# Fitting a minibinder to an acyl carrier protein

On this Streptomyces acyl carrier protein, leucines and valines share a largely helical surface with serines, a lysine and an arginine. A binder has to cover the greasy parts without leaving polar groups stranded away from water. All structures and binding effects described here were computed, and none was measured in a laboratory.

Target: MSTQQTKSTAEGTEAAHLDQVLAIVRAALGKPGLTPDDEVMDYGGTSLSVVLILSKLKNELGLGVDLRALDGSVTARSLVRASR

Starting 64-residue binder: MTILDIARELFRGYPPEELRSERSKIIKKYAKELGLYTEHEEDIQEVISELIDIVIEDEEEEEQ

Predicted complex (target, then binder):
């Protein structure tokens, strides 16, 4: 009975985290129309904005982003994919 | 722009030897500056520390 729940929870957590991460990124940049694949640095982000975003992910969502797993540009989606 | 590029931009004023020798000072500088915008300075310190490590590790790979 609970086996499906484990798989669904992991996938649902990534999807739920994407919405939450996107909201934090949008608020940090002041870009409510930013999509999950828009690069933070192309949409008003600075090095300090990225630091703030990462710290808020830890504080507000409990997400630790593995910076070494960030393989491309910094986007809401790549942050979720690199998170625990 | 990658996270390494972002970290190098953030620490542009600090040569690698200073990132090593002045690590605590640099972390505190950014945490104090950014702590005005978030309630958890410890999370900022941890993020800055990880970004310093990314730059230092990249420099060590280039040396060898």
């Amino acid at each position: 009975m609970s086996t499906q729940q484990t798989k669904s929870t992991a996938e649902g957590t990534e999807a739920a985290h994407l919405d939450q991460v996107l909201a934090i990124v949008r608020a940090a940049l002041g870009k409510p129309g930013l999509t999950p694949d828009d690069e933070v640095m192309d949409y008003g982000g600075t090095s300090l904005s990225v630091v703030l975003i990462l710290s808020k992910l830890k504080n507000e969502l409990g997400l630790g982003v593995d910076l070494r797993a960030l393989d491309g540009s910094v986007t809401a989606r790549s942050l979720v994919r690199a998170s625990r | 722009m990658t996270i390494l590029d972002i970290a190098r931009e953030l620490f542009r004023g600090y040569p690698p030897e200073e990132l090593r020798s002045e690590r605590s000072k640099i972390i505190k500088k950014y945490a104090k500056e950014l702590g005005l915008y978030t309630e958890h300075e410890e999370d900022i310190q941890e993020v800055i520390s990880e970004l310093i490590d990314i730059v230092i590790e990249d420099e060590e790979e280039e040396e060898q």

The binder's first helix met target M41, S47 and V74, its second covered L48, and its third ran from V51 to R68. Each mutant was built on, and compared with, the best design so far, called the working design.

## E46W + L51Y

Predicted binding was about the same, so neither mutation was kept. On helix 3, W46 traded a salt bridge to target K58 for packing against K58 and G64. Y51 still touched target L67, reached V51 and hydrogen-bonded to the S47 backbone. Gains and losses may have cancelled.

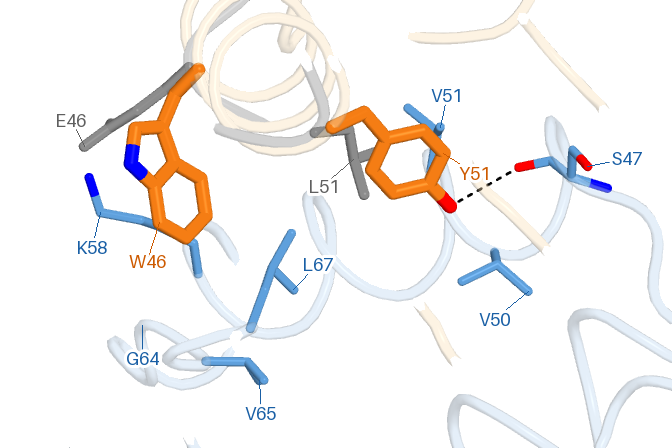
E46W + L51Y near target S47, K58 and L67, with old side chains gray, new ones orange and target residues blue. Dashes in these pictures mark polar contacts in a single prediction; the text goes by what most predictions agree on, which may be fewer bonds.

## L51Y + D53E

This mutant was a much poorer predicted binder. Y51 lay against target V51, L54 and L67, this time without the hydrogen bond, while position 53 lost its faint contact with target R68. An unpaired hydroxyl may be costly here, although D53E could also be responsible.

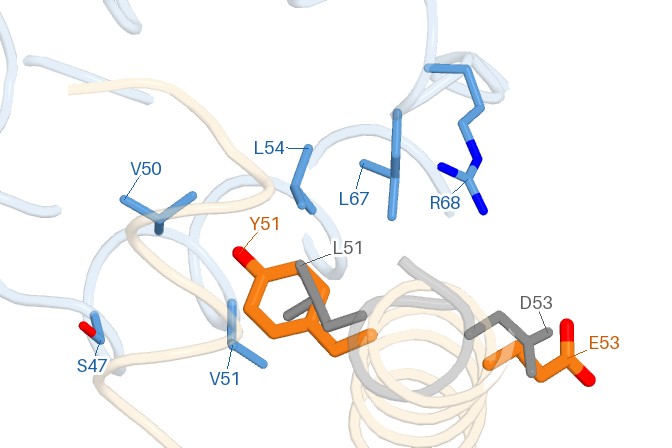
L51Y + D53E beside target V51, L54, L67 and R68.

## I6L + E46Q

Predicted binding weakened. On helix 1, leucine held on to target S47 and V50 but missed M41 and V74, suggesting that isoleucine's branching fitted better. Neutral Q46 also reduced the salt bridge with target K58 to a hydrogen bond.

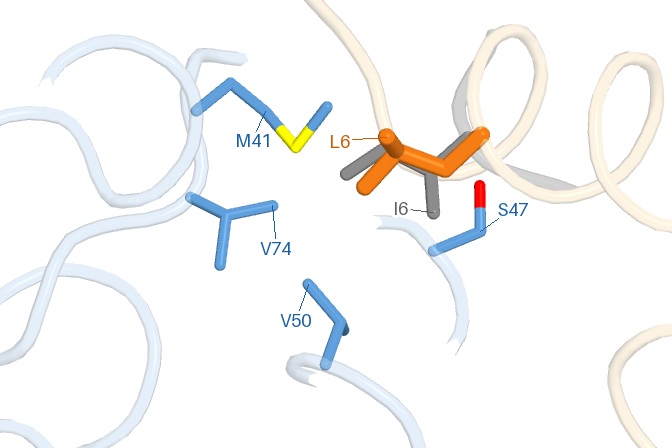
I6L among target M41, S47, V50 and V74.

## E50K + E57N

The pair left predicted binding essentially unchanged and was set aside. Both helix 3 residues gave up salt bridges, position 50 with target K58 and position 57 with target R68. Such exposed pairs may be worth little because water competes for the charges.

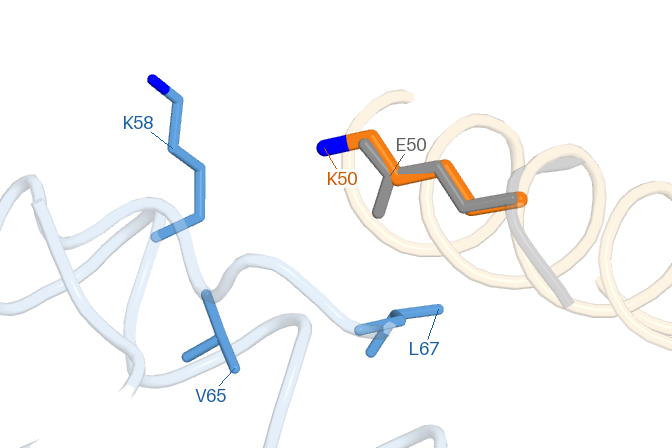
E50K near target K58, V65 and L67.

## D43I + E50D

This better predicted binder became the working design. I43 met the same target residues as the aspartate had, S55, K58 and N59, perhaps covering their carbon atoms without the cost of stripping water from a charge. The shorter D50 left target K58 and rested on L67. Either mutation could have supplied the gain.

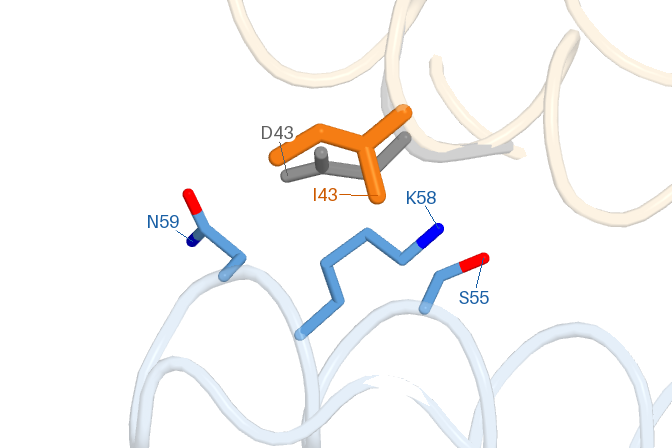
D43I against target S55, K58 and N59.

## I6Q + I44S

Predicted binding fell sharply. Q6 hydrogen-bonded to target S47 but let go of V50 and V74, and S44 on helix 3 hydrogen-bonded to target S55. The polar bonds apparently could not repay the loss of hydrophobic packing, which extended to binder I3, Y30 and I48.

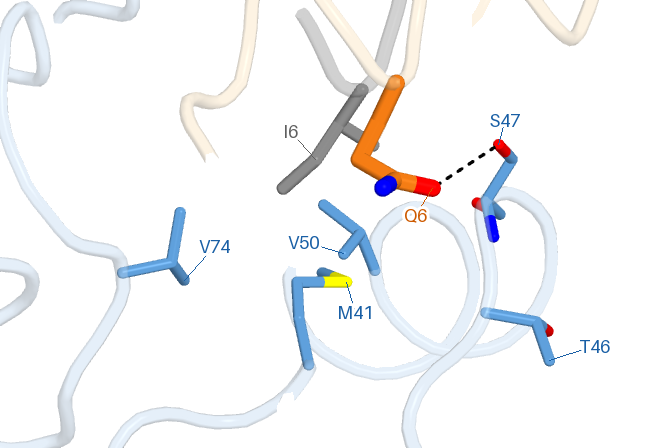
I6Q beside target M41, S47, V50 and V74.

## T2L + I6L

The result was a far poorer predicted binder. In the N-terminal loop, L2 gained contact with target G72 and S73, but L6 again missed M41 and V74. Binder I3 slipped off V74 too, so the mutant may have sacrificed central packing for contacts at the rim.

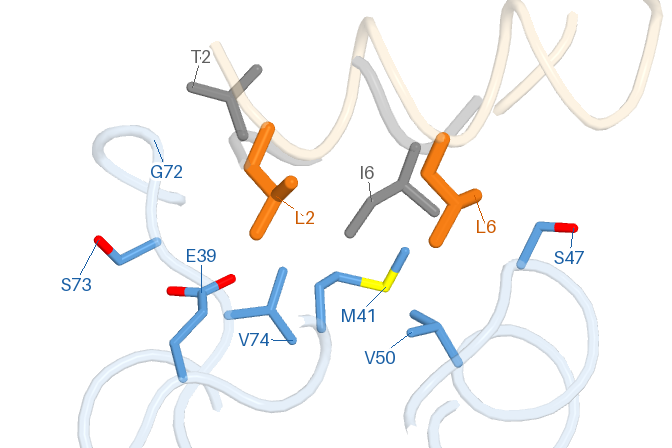
T2L + I6L near target M41, V50, G72, S73 and V74.

## V47Y + I54E

These helix 3 mutations weakened predicted binding. The long Y47 reached target L67 and hydrogen-bonded to the V65 backbone, but left V51. E54 only grazed target L67 and R68, where isoleucine had packed. A nearby arginine, it seems, did not guarantee that an acid would pair with it.

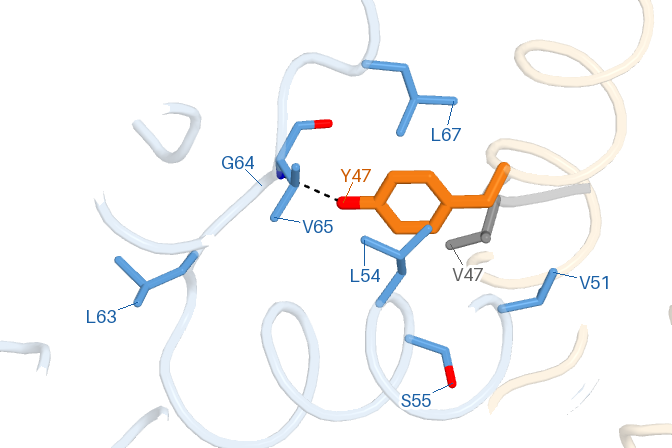
V47Y among target V51, L54, S55, V65 and L67.

## M1S + I3A

Predicted binding was weaker. S1 lost methionine's contact with target M41. At the start of helix 1, A3 touched target L67 but lost L70 and V74, probably because a lone methyl group could not fill the space.

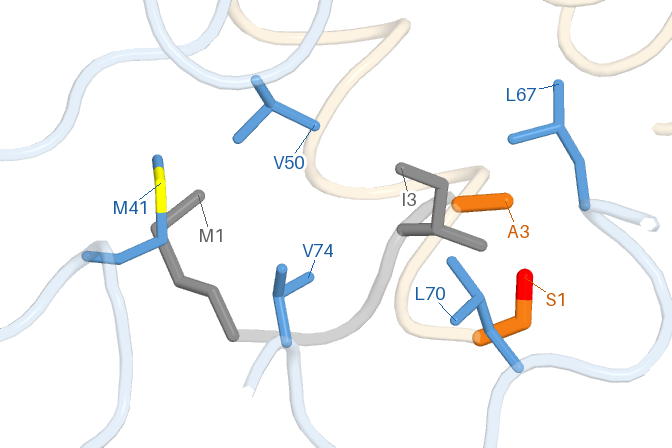
M1S + I3A near target M41, L67, L70 and V74.

## I3L + D50W

The mutant was a much poorer predicted binder. L3 touched target L67 and L70 but not V74. W50 sat on target L67 as the aspartate had, while binder L51 lost L67 and binder I54 lost R68. The large ring may have crowded its neighbors.

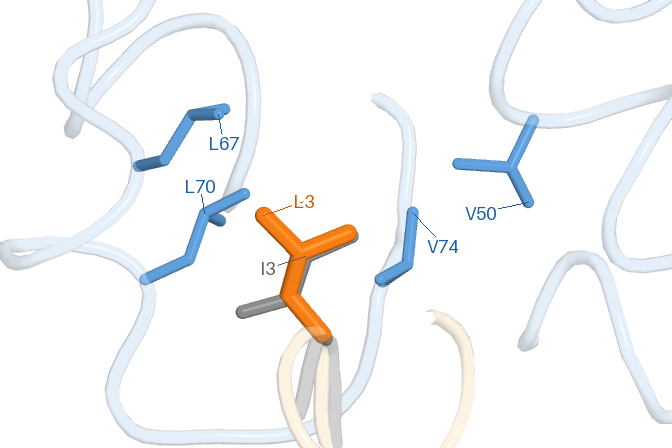
I3L beside target L67, L70 and V74.

## M1S + I44V

Predicted binding grew stronger, and both mutations entered the working design. This time S1 stayed against target M41 and made backbone hydrogen bonds with E39 and V74, plausibly securing the N-terminus. V44, like the isoleucine, only brushed target V51 and S55, though its smaller size may have eased the fit.

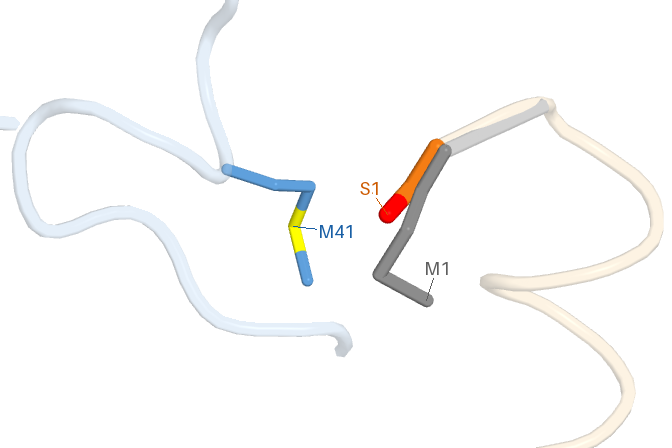
M1S next to target M41.

## P16L + Y37E

Predicted binding hardly moved, and the working design stood. Both positions lay on helix 2, outside the main interface. Position 16 had no lasting target contact in either form, and E37 gave up only tyrosine's glancing touch on target L52 and K56.

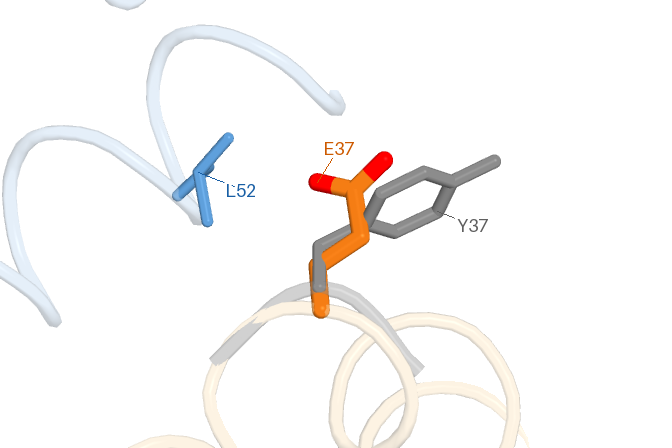
Y37E near target L52.

## I3M + V44I

Predicted binding was far weaker. Flexible M3 retained target L67 and L70 but lost V74, as did binder I6. Restoring I44 added no contact, and binder I48 came away from target V51. Once more, a replacement for I3 had failed to reach V74.

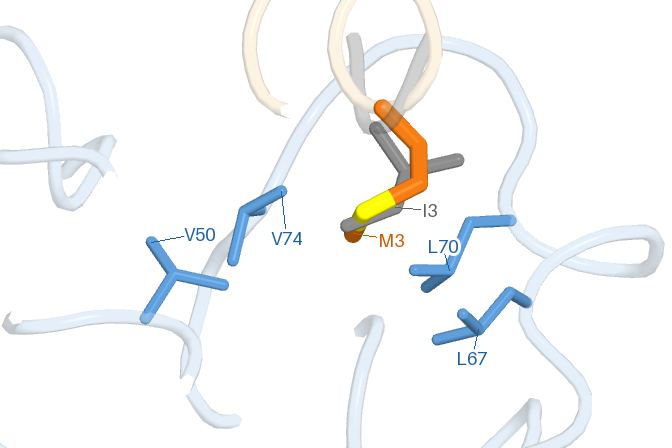
I3M among target V50, L67, L70 and V74.

## L34G + D50Y

This pair made a much poorer predicted binder. Glycine removed the helix 2 side chain covering target L48 and V51, and binder Y30 lost L48 as well. Glycine also tends to destabilize helices. Despite its bulk, Y50 packed only against target L67.

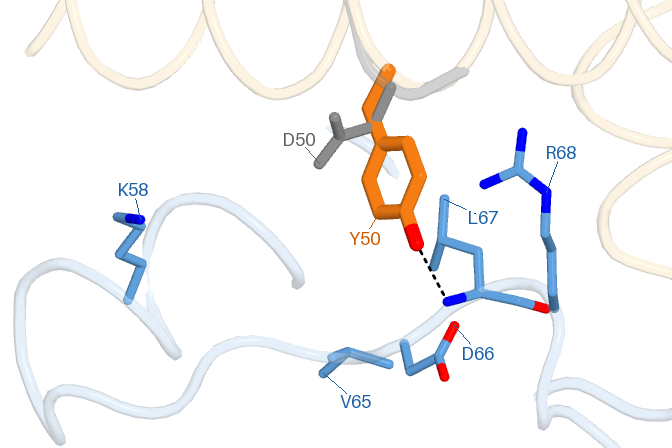
D50Y near target K58, L67 and R68.

## V47L + L51I

Predicted binding dropped steeply, although both swaps were conservative. L47 kept target L54 and S55 but lost V51, and I51 only skimmed target L67. Binder E46 also lost its salt bridge to target K58. Side-chain shape probably mattered as much as hydrophobicity along helix 3.

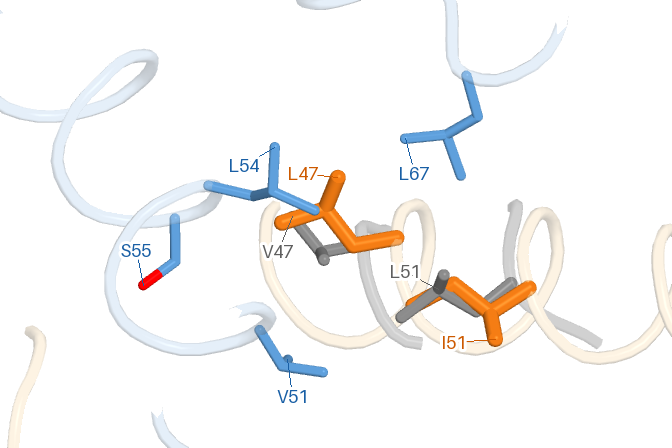
V47L + L51I facing target V51, L54, S55 and L67.

## V44I + L51W

Here the predicted binding was much weaker. W51 spread across target V50, V51, L54 and L67, but binder I6 lost V50 and V74, and binder S1 lost M41. The ring may have pushed helix 1 aside. I44 remained marginal, and its share of the loss is unknown.

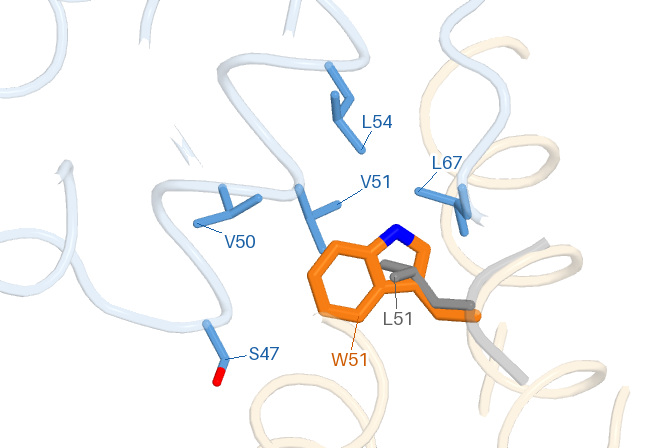
L51W against target V50, V51, L54 and L67.

## T2S + D58A

The mutant was a better predicted binder and replaced the working design. S2 merely grazed target G72, and binder position 58 made no steady contact before or after, so the contacts do not explain the gain. Alanine's preference for helices is one possibility.

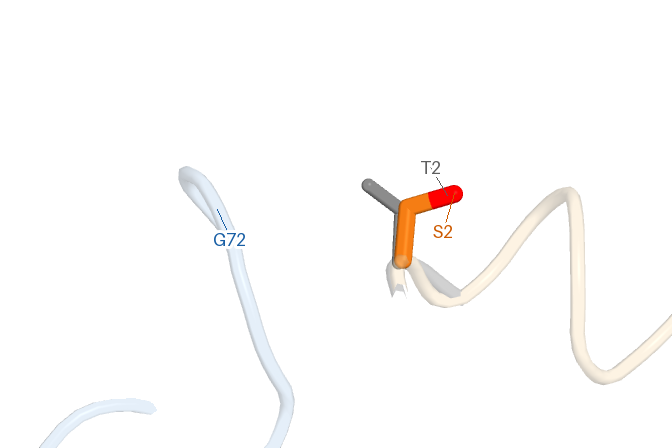
T2S beside target G72.

## The final design

The best design overall carried M1S + T2S + D43I + I44V + E50D + D58A. It was a far better predicted binder than the start, with a confidently modelled interface.

Final sequence: SSILDIARELFRGYPPEELRSERSKIIKKYAKELGLYTEHEEIVQEVISDLIDIVIEAEEEEEQ

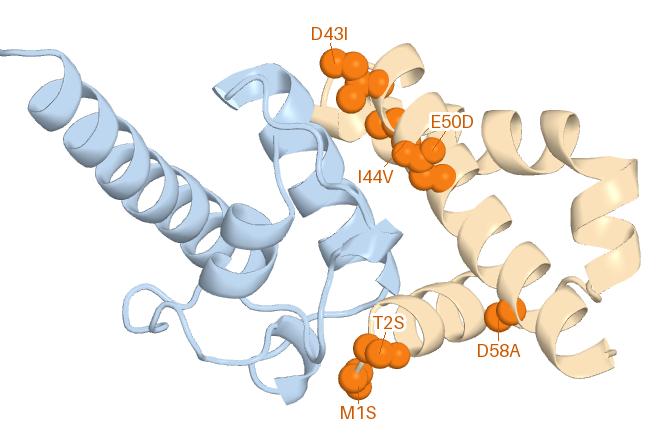
The final complex, with the target pale blue, the binder pale orange and side chains that differ from the start as orange spheres.

## What this target wants

The predictions favor a closely fitted aliphatic core. Binder I3 and I6 covered the target patch formed by M41, V50, L67, L70 and V74, and every mutant that replaced either fared worse. Binder L10, Y30 and L34 covered target L48, while binder V47, I48, L51 and I54 followed the surface from target V51 to L67. Because mutations came in pairs, all single-position preferences are inferences.

Around that core, the predictions favor serines at binder positions 1 and 2, isoleucine at 43, valine at 44, a short aspartate at 50 and alanine at 58. Binder H40 hydrogen-bonded to target N59, and binder E46 and E57 paired with target K58 and R68, though salt bridges appeared more negotiable than packing.

The computed results argue against shrinking, rebranching or adding polarity to the core, and against aromatic rings at binder positions 47, 50 and 51, which never appeared in an improved mutant. New contacts were generally a poor trade when existing hydrophobic packing was lost.